# Edits to a minibinder against a streptococcal CheW-like protein

Target, a CheW-like domain-containing protein from Streptococcus: MALNIVVDIPATIGSIFKFKEFRNKKKFNSDEIVGTSIVVFDSLGNEHIVVIDKLAEKLSVLNTLKVFDDVEFQDLQGKVYGTSREDSTSVQLRLALTADNIRKVD

Starting design, a 75-residue minibinder: DNEVTITFKTKTGRREFMRHFNEFINAPSRKAARRAFKRATGFLTRAFEEGEISEEEREKGLKFLEKIFELLMKQ

Predicted complex (target, then binder):
Amino acid sequence: MALNIVVDIPATIGSIFKFKEFRNKKKFNSDEIVGTSIVVFDSLGNEHIVVIDKLAEKLSVLNTLKVFDDVEFQDLQGKVYGTSREDSTSVQLRLALTADNIRKVD
Amino acid sequence: DNEVTITFKTKTGRREFMRHFNEFINAPSRKAARRAFKRATGFLTRAFEEGEISEEEREKGLKFLEKIFELLMKQ
Repeated sequence: MALNIVVDIPATIGSIFKFKEFRNKKKFNSDEIVGTSIVVFDSLGNEHIVVIDKLAEKLSVLNTLKVFDDVEFQDLQGKVYGTSREDSTSVQLRLALTADNIRKVD
Repeated sequence: DNEVTITFKTKTGRREFMRHFNEFINAPSRKAARRAFKRATGFLTRAFEEGEISEEEREKGLKFLEKIFELLMKQ
């Protein structure tokens, strides 16, 4: 059983991001919506997707955000994992970003 | 980028890399993580030298591992 490492992302890539957009996150291979994916830019202009396990309707700040507004995440974390399929010789290595909440920074 | 795909020529190569990778991300200490990091990066270099992966895959794999290693050491 592989254990995932949780990484303190604010210490590494910063804590304030520029908002781009949000999307509903669907459960794998399903139409069920289970959360929200927030697309942001870091201070170097790199794009990141941060997943919050709350429906967009529960994140009222999203209705007030404009592209490039400054945002901050509560408990922003990165999880590192690798996956492969039995019938494949490929591995996929990934750093997935998650948070508990998002707010606008004024 | 926060995602990289590495394609090995053989399932044995994939399996051995995954073992090194899992040892790295599950390391119980910074000292163990550094040792496992060296093993994982060494494996990718040898895999390239033996023709198991391309130079591009070695380079992307090393960059991803180095990024994760830096993140682990800052904690």

In the starting complex, the binder's first strand and the loop after it formed backbone hydrogen bonds with target T89, V91, L93 and L95. Helices 1 and 3 covered a neighboring, largely hydrophobic surface that included target I5, V7, V80 and G82, while binder R14 reached the target loop around R85.

Binding was never measured, and all structures and outcomes here are computed predictions.

## Variant 1: N2L+E3I+R14K

What these edits did, basically, was leave predicted binding as it was. Binder position 2 kept its backbone bond to target L95, and I3 lay against target Q92 and R94 without glutamate's hydrogen bond to Q92. K14 still bonded to the backbone of target R85 and S88, suggesting that lysine could cover much of arginine's role. The starting design remained the working design.

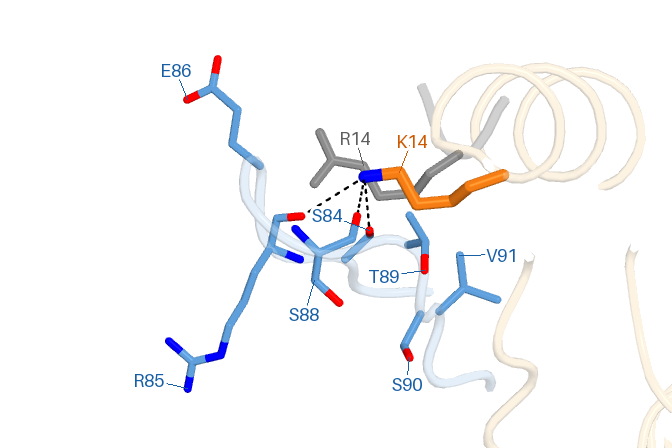
R14K beside target S84, R85 and S88, with the old side chain gray, the new one orange and target residues blue. These views use one predicted model apiece and draw its polar contacts as dashes; the discussion ignores those that don't recur across predictions.

## Variant 2: F64W

For the F64W variant, the modelled strength of binding persisted. In helix 3, phenylalanine had touched target V80, L93, R94 and L95, whereas tryptophan kept only L93 and R94. The larger ring apparently fitted but offered no advantage, and F64 stayed.

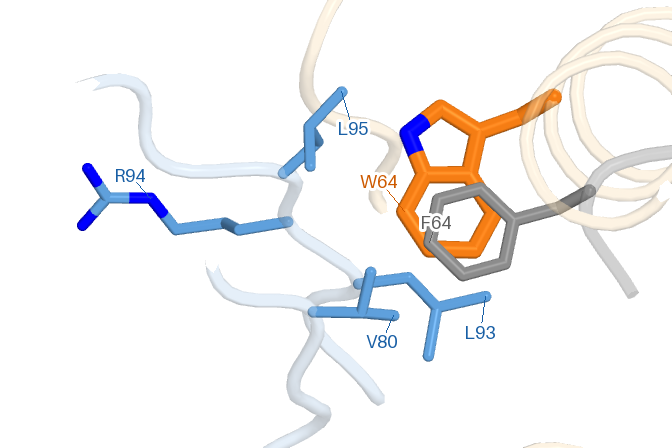
F64W with target V80, L93, R94 and L95.

## Variant 3: M18W+N22L+I68L

Taken together, these edits appeared to favor binding strongly in the prediction. In helix 1, W18 kept methionine's contacts with target G82 and V91 and added I5, T83 and S84. L22 also reached target I5, where asparagine had made no lasting contact. In helix 3, L68 retained target V80 and added L95.

Broader hydrophobic coverage probably outweighed the loss of binder E3's hydrogen bond to target Q92, although no single edit could be credited. All three entered the working design.

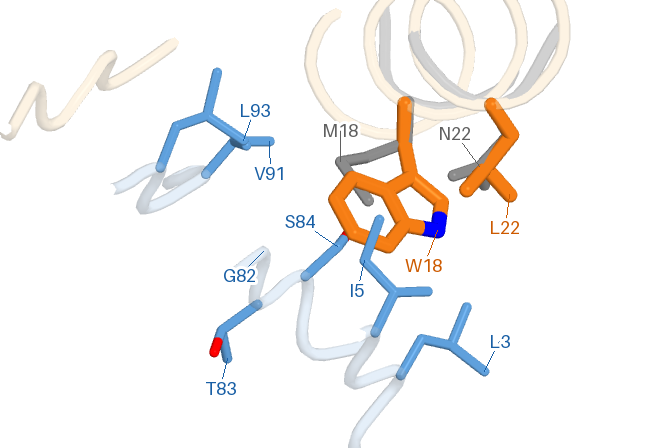
M18W+N22L near target I5, G82, T83, S84 and V91, with the old binder laid onto the new pose.

## Variant 4: K63R

Following K63R, the binder was predicted to hold the target more tightly. Lysine in helix 3 had only grazed target N46, while arginine rested against it, perhaps because its broad, flat end suited the amide. Binder R19 and L22 also gained contact with target M1. R63 was carried forward.

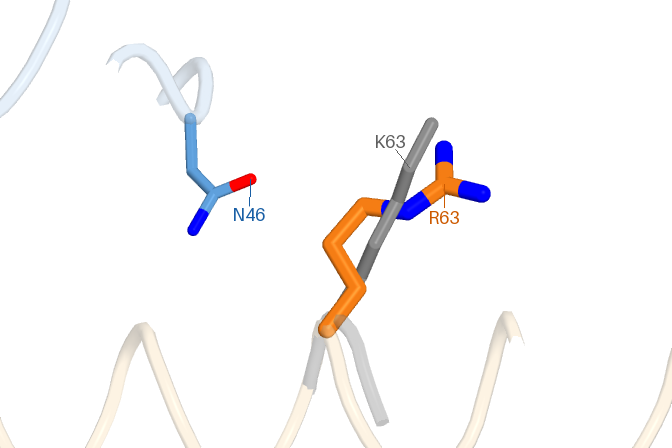
K63R beside target N46.

## Variant 5: E70K

What E70K did was sharply reduce predicted binding. In helix 3, E70 had sat near the like-charged target D42 but hydrogen-bonded to both the backbone and side chain of target S43. Lysine removed the charge conflict and lost the backbone bond, while binder W18 lost the contacts it now made with target M1 and A2. Glutamate's ability to accept hydrogen bonds may have mattered more than the repulsion. E70 stayed.

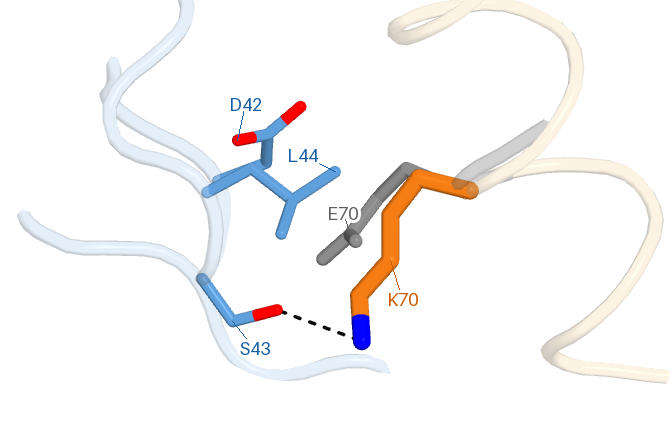
E70K with target D42, S43 and L44.

## Variant 6: E3N+W18M+R63A

For this variant, the computed strength of binding shrank greatly. Binder N3 preserved the strand's contact with target R94. M18, however, reached only target I5, G82 and V91, giving up tryptophan's hold on target M1 to L3, T83 and S84, and A63 no longer met target N46. The two smaller side chains were the likely causes, in unknown proportion. None of the edits was kept.

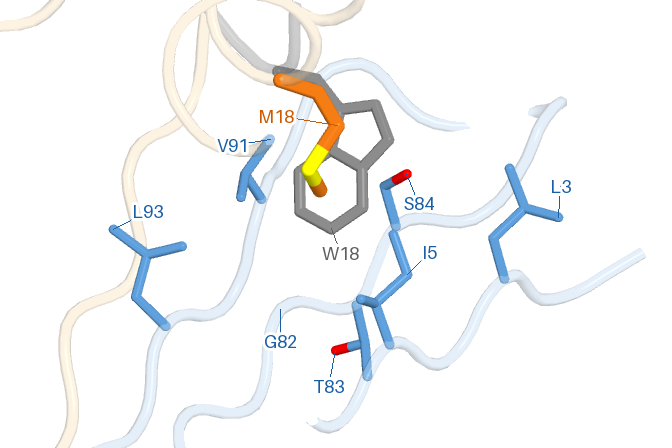
W18M among target L3, I5, G82, T83, S84 and V91.

## Variant 7: E66I+K74R+Q75F

As a set, these edits in helix 3 and the tail appeared to disfavor modelled binding strongly. Isoleucine could not replace E66's hydrogen bond to target N46 and only brushed target L44. R74 gave up lysine's contact with target S15, and binder W18 lost target M1 and A2. F75 settled against target T12, which evidently did not compensate. The working design was unchanged.

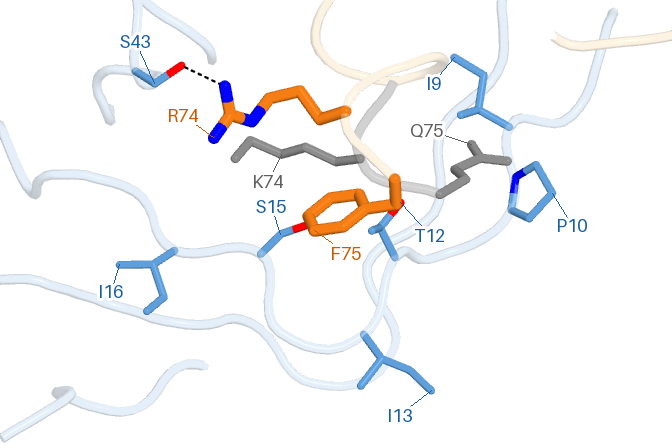
K74R+Q75F near target I9, P10, T12, S15 and S43.

## Variant 8: F17I+L22A+L71I

Following these edits, the binder was expected to bind much less tightly. In helix 1, I17 kept target V91 but lost L93, and A22 fell short of target M1 and I5. In helix 3, leucine had nestled among target I9, H48, L95 and L97, whereas I71 made only glancing contacts. All the replacements were nonpolar, which suggested that reach and shape mattered as well as hydrophobicity. They were dropped.

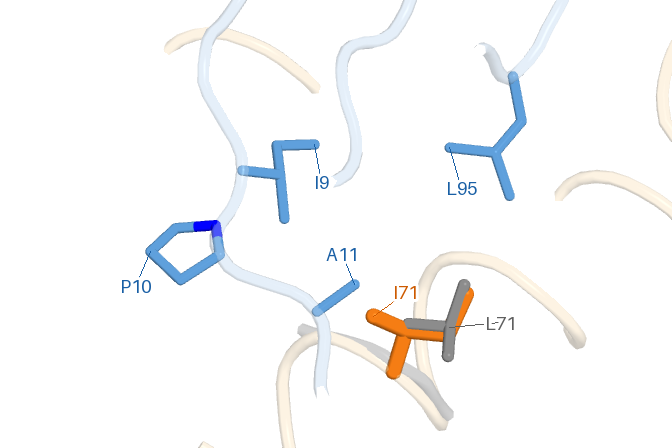
L71I near target I9, P10, A11 and L95, with the old binder laid onto the new pose.

## Variant 9: F8K

The effect of F8K was a large drop in predicted binding, and the binder could no longer be placed reliably. In the loop after the strand, F8 had bonded to target T89 only through its backbone, so its contacts did not explain the result. The ring may have supported the binder's own fold in a way that charged lysine could not. F8 was retained.

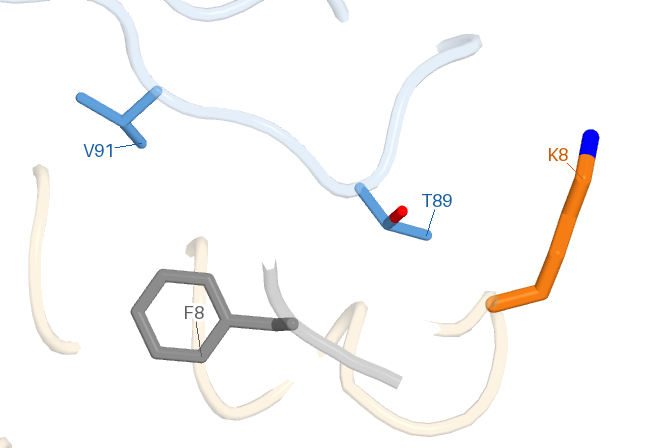
F8K near target T89 and V91, with the variant laid onto the earlier design's pose.

## Variant 10: V4I+K11P+W18L

For this variant, the predicted strength of binding shrank. Binder I4 preserved valine's contacts with target L93, and position 11 in helix 1 exchanged target D87 for T89. Of tryptophan's broad footprint, L18 kept only target V91, and binder R14 lost its salt bridge to target E86. This again fitted a preference for a large ring at position 18, though the other edits may have contributed. The set was not adopted.

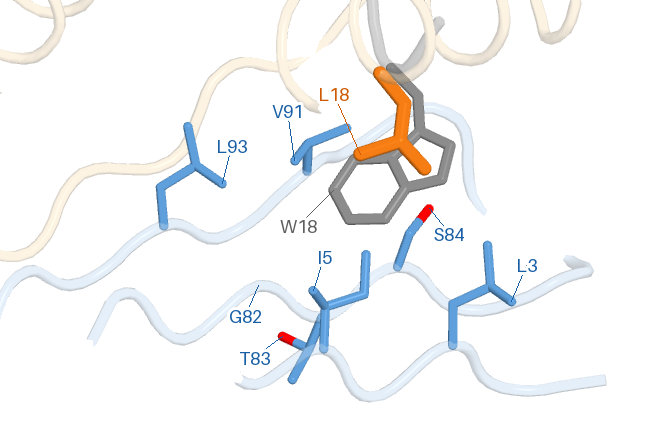
W18L among target L3, I5, G82, S84 and V91.

## Variant 11: E66K+K67R+L68P

Taken together, these helix 3 edits appeared to weaken computed binding greatly. K66 lost glutamate's contacts with target L44 and N46. K67 had lain against target N46 and H48 and bonded to the E47 backbone, but arginine merely skimmed target H48 and L95. P68 kept target V80 and lost L95. The binder also shifted on the target, possibly because proline distorted the helix. The edits were discarded.

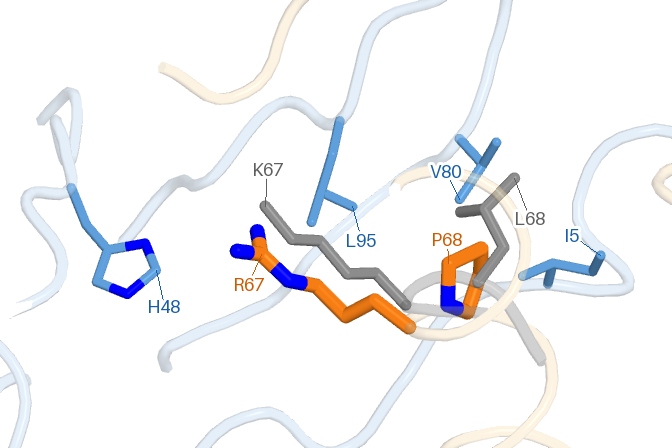
K67R+L68P near target H48, V80 and L95, with the old binder laid onto the new pose.

## Variant 12: N2G

Following N2G, the binder was predicted to bind about as tightly as the working design. The strand's bond to target L95 used backbone atoms, which glycine also supplied, and that probably explained the tolerance. Binder F21 lost contact with target V80 at no evident cost. N2 stayed.

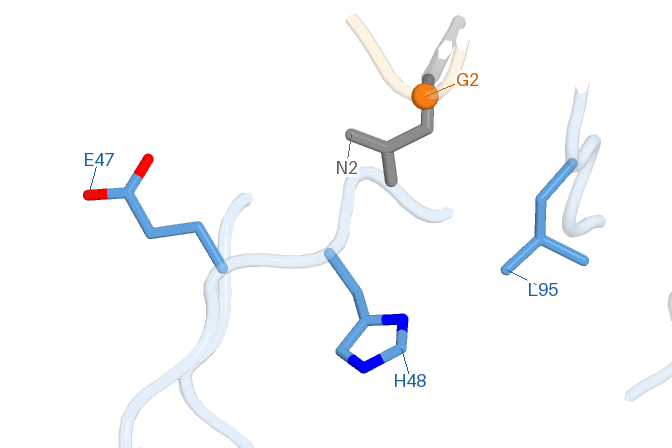
N2G with target E47, H48 and L95.

## Variant 13: I25Y

What I25Y did was cut predicted binding steeply. In helix 1, isoleucine had touched target V7 and V80. Tyrosine kept target V7, bonded to its backbone and reached I5, but left V80, while binder W18 lost target M1 and A2. The bulkier residue may have disturbed nearby packing by more than a new hydrogen bond could repay. I25 was retained.

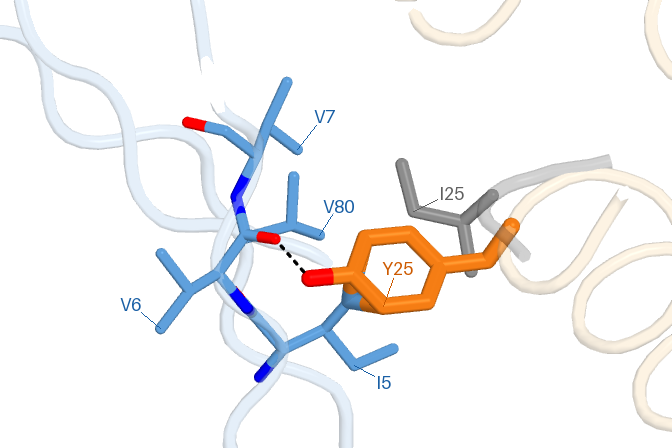
I25Y with target I5, V6, V7 and V80.

## Variant 14: T5M+I6S+K11L

For this variant, the modelled strength of binding fell sharply, and no reliable arrangement of the complex emerged. Binder T5 had touched target Q92, I6 had paired with the backbone of target V91, and K11 had met target D87. Threonine and isoleucine are beta-branched and favor strands, so replacing both may have destabilized the pairing strand, though no edit was isolated. None was kept.

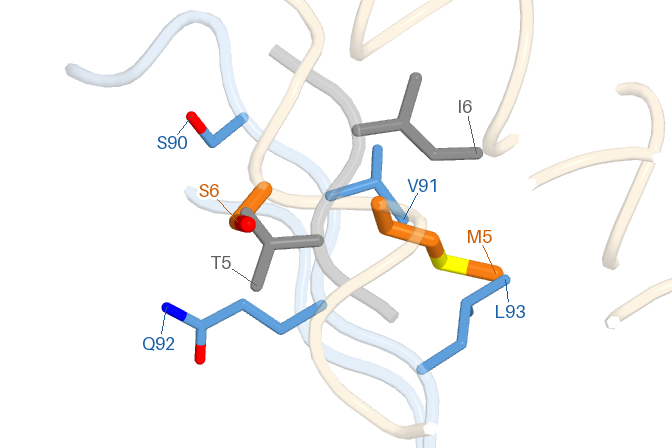
T5M+I6S near target S90 to L93, with the variant laid onto the earlier design's pose.

## Variant 15: F8W

Taken on its own, F8W appeared neutral for predicted binding. Tryptophan preserved the loop's hydrogen bonds to target T89 and added contact with target V91. Set beside F8K, this suggested that the position needed an aromatic or similarly hydrophobic residue, with no benefit from extra size. The working design kept F8.

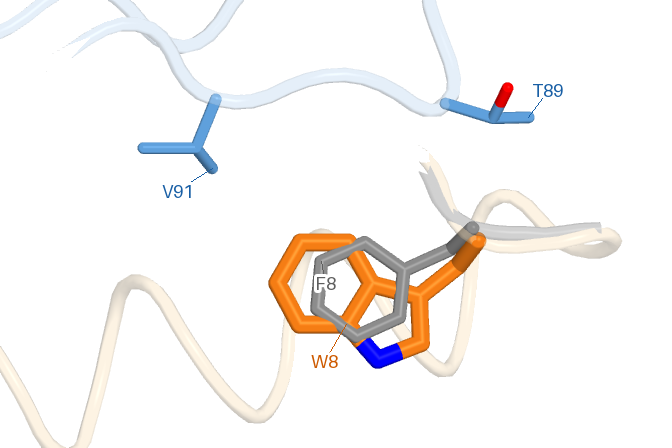
F8W beside target T89 and V91.

## Variant 16: T7N

Following T7N, the binder was expected to hold the target about as tightly as before. Threonine in the strand had hydrogen-bonded to target S90, whereas asparagine only brushed target T89 and S90. That side-chain bond therefore seemed dispensable. The edit was not carried forward.

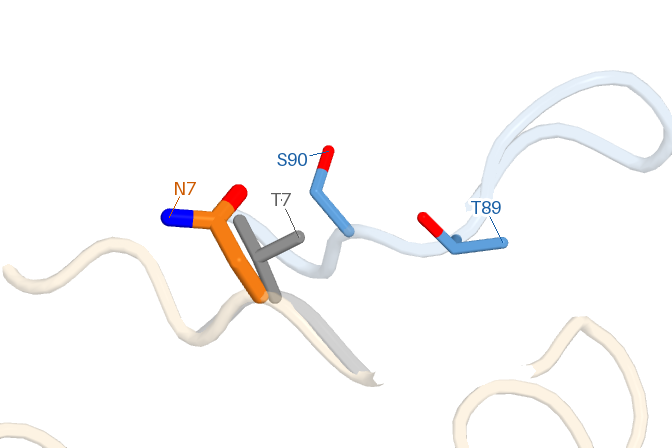
T7N beside target T89 and S90.

## The best design: M18W+N22L+K63R+I68L

Variant 4 was the best overall, with a confidently modelled interface and far better predicted binding than the start.

Its sequence: DNEVTITFKTKTGRREFWRHFLEFINAPSRKAARRAFKRATGFLTRAFEEGEISEEEREKGLRFLEKLFELLMKQ

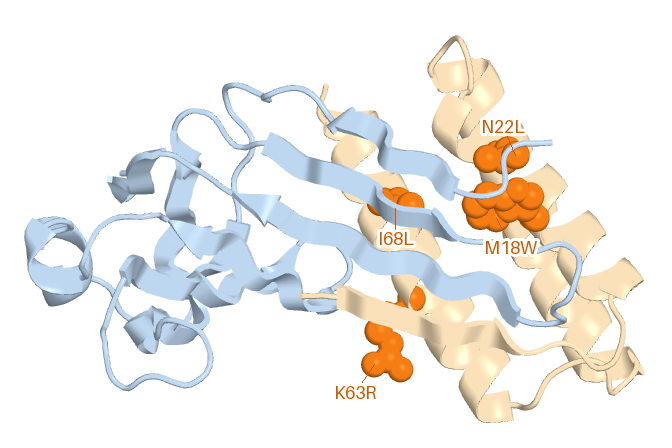
The whole final complex, with the target pale blue, the binder pale orange and the side chains that differ from the start as orange spheres.

## What this target wants from a binder

The predictions favored a binder strand paired with the backbone of target T89 to L95. Side chains at binder positions 2, 3 and 7 tolerated the changes in otherwise neutral variants, while beta-branched residues at 5 and 6 and an aromatic at 8 looked worth preserving.

On helix 1, they favored a basic residue at 14 for the target loop, and broad hydrophobic coverage of target I5, V80, V91 and L93 by binder F17, W18, F21, L22 and I25. On helix 3, they favored an aromatic at 64 and leucines at 68 and 71, bordered by R63, E66, K67 and E70 along target D42 to H48. Single edits supported I25, R63 and E70 directly, while most other preferences were inferred from grouped edits or contacts.

The predictions argued against lysine at binder position 8, tyrosine at 25 and charge reversal at 70, despite the nearby target D42. Less directly, they also argued against smaller side chains at 17, 18 and 22, and against proline within helix 3.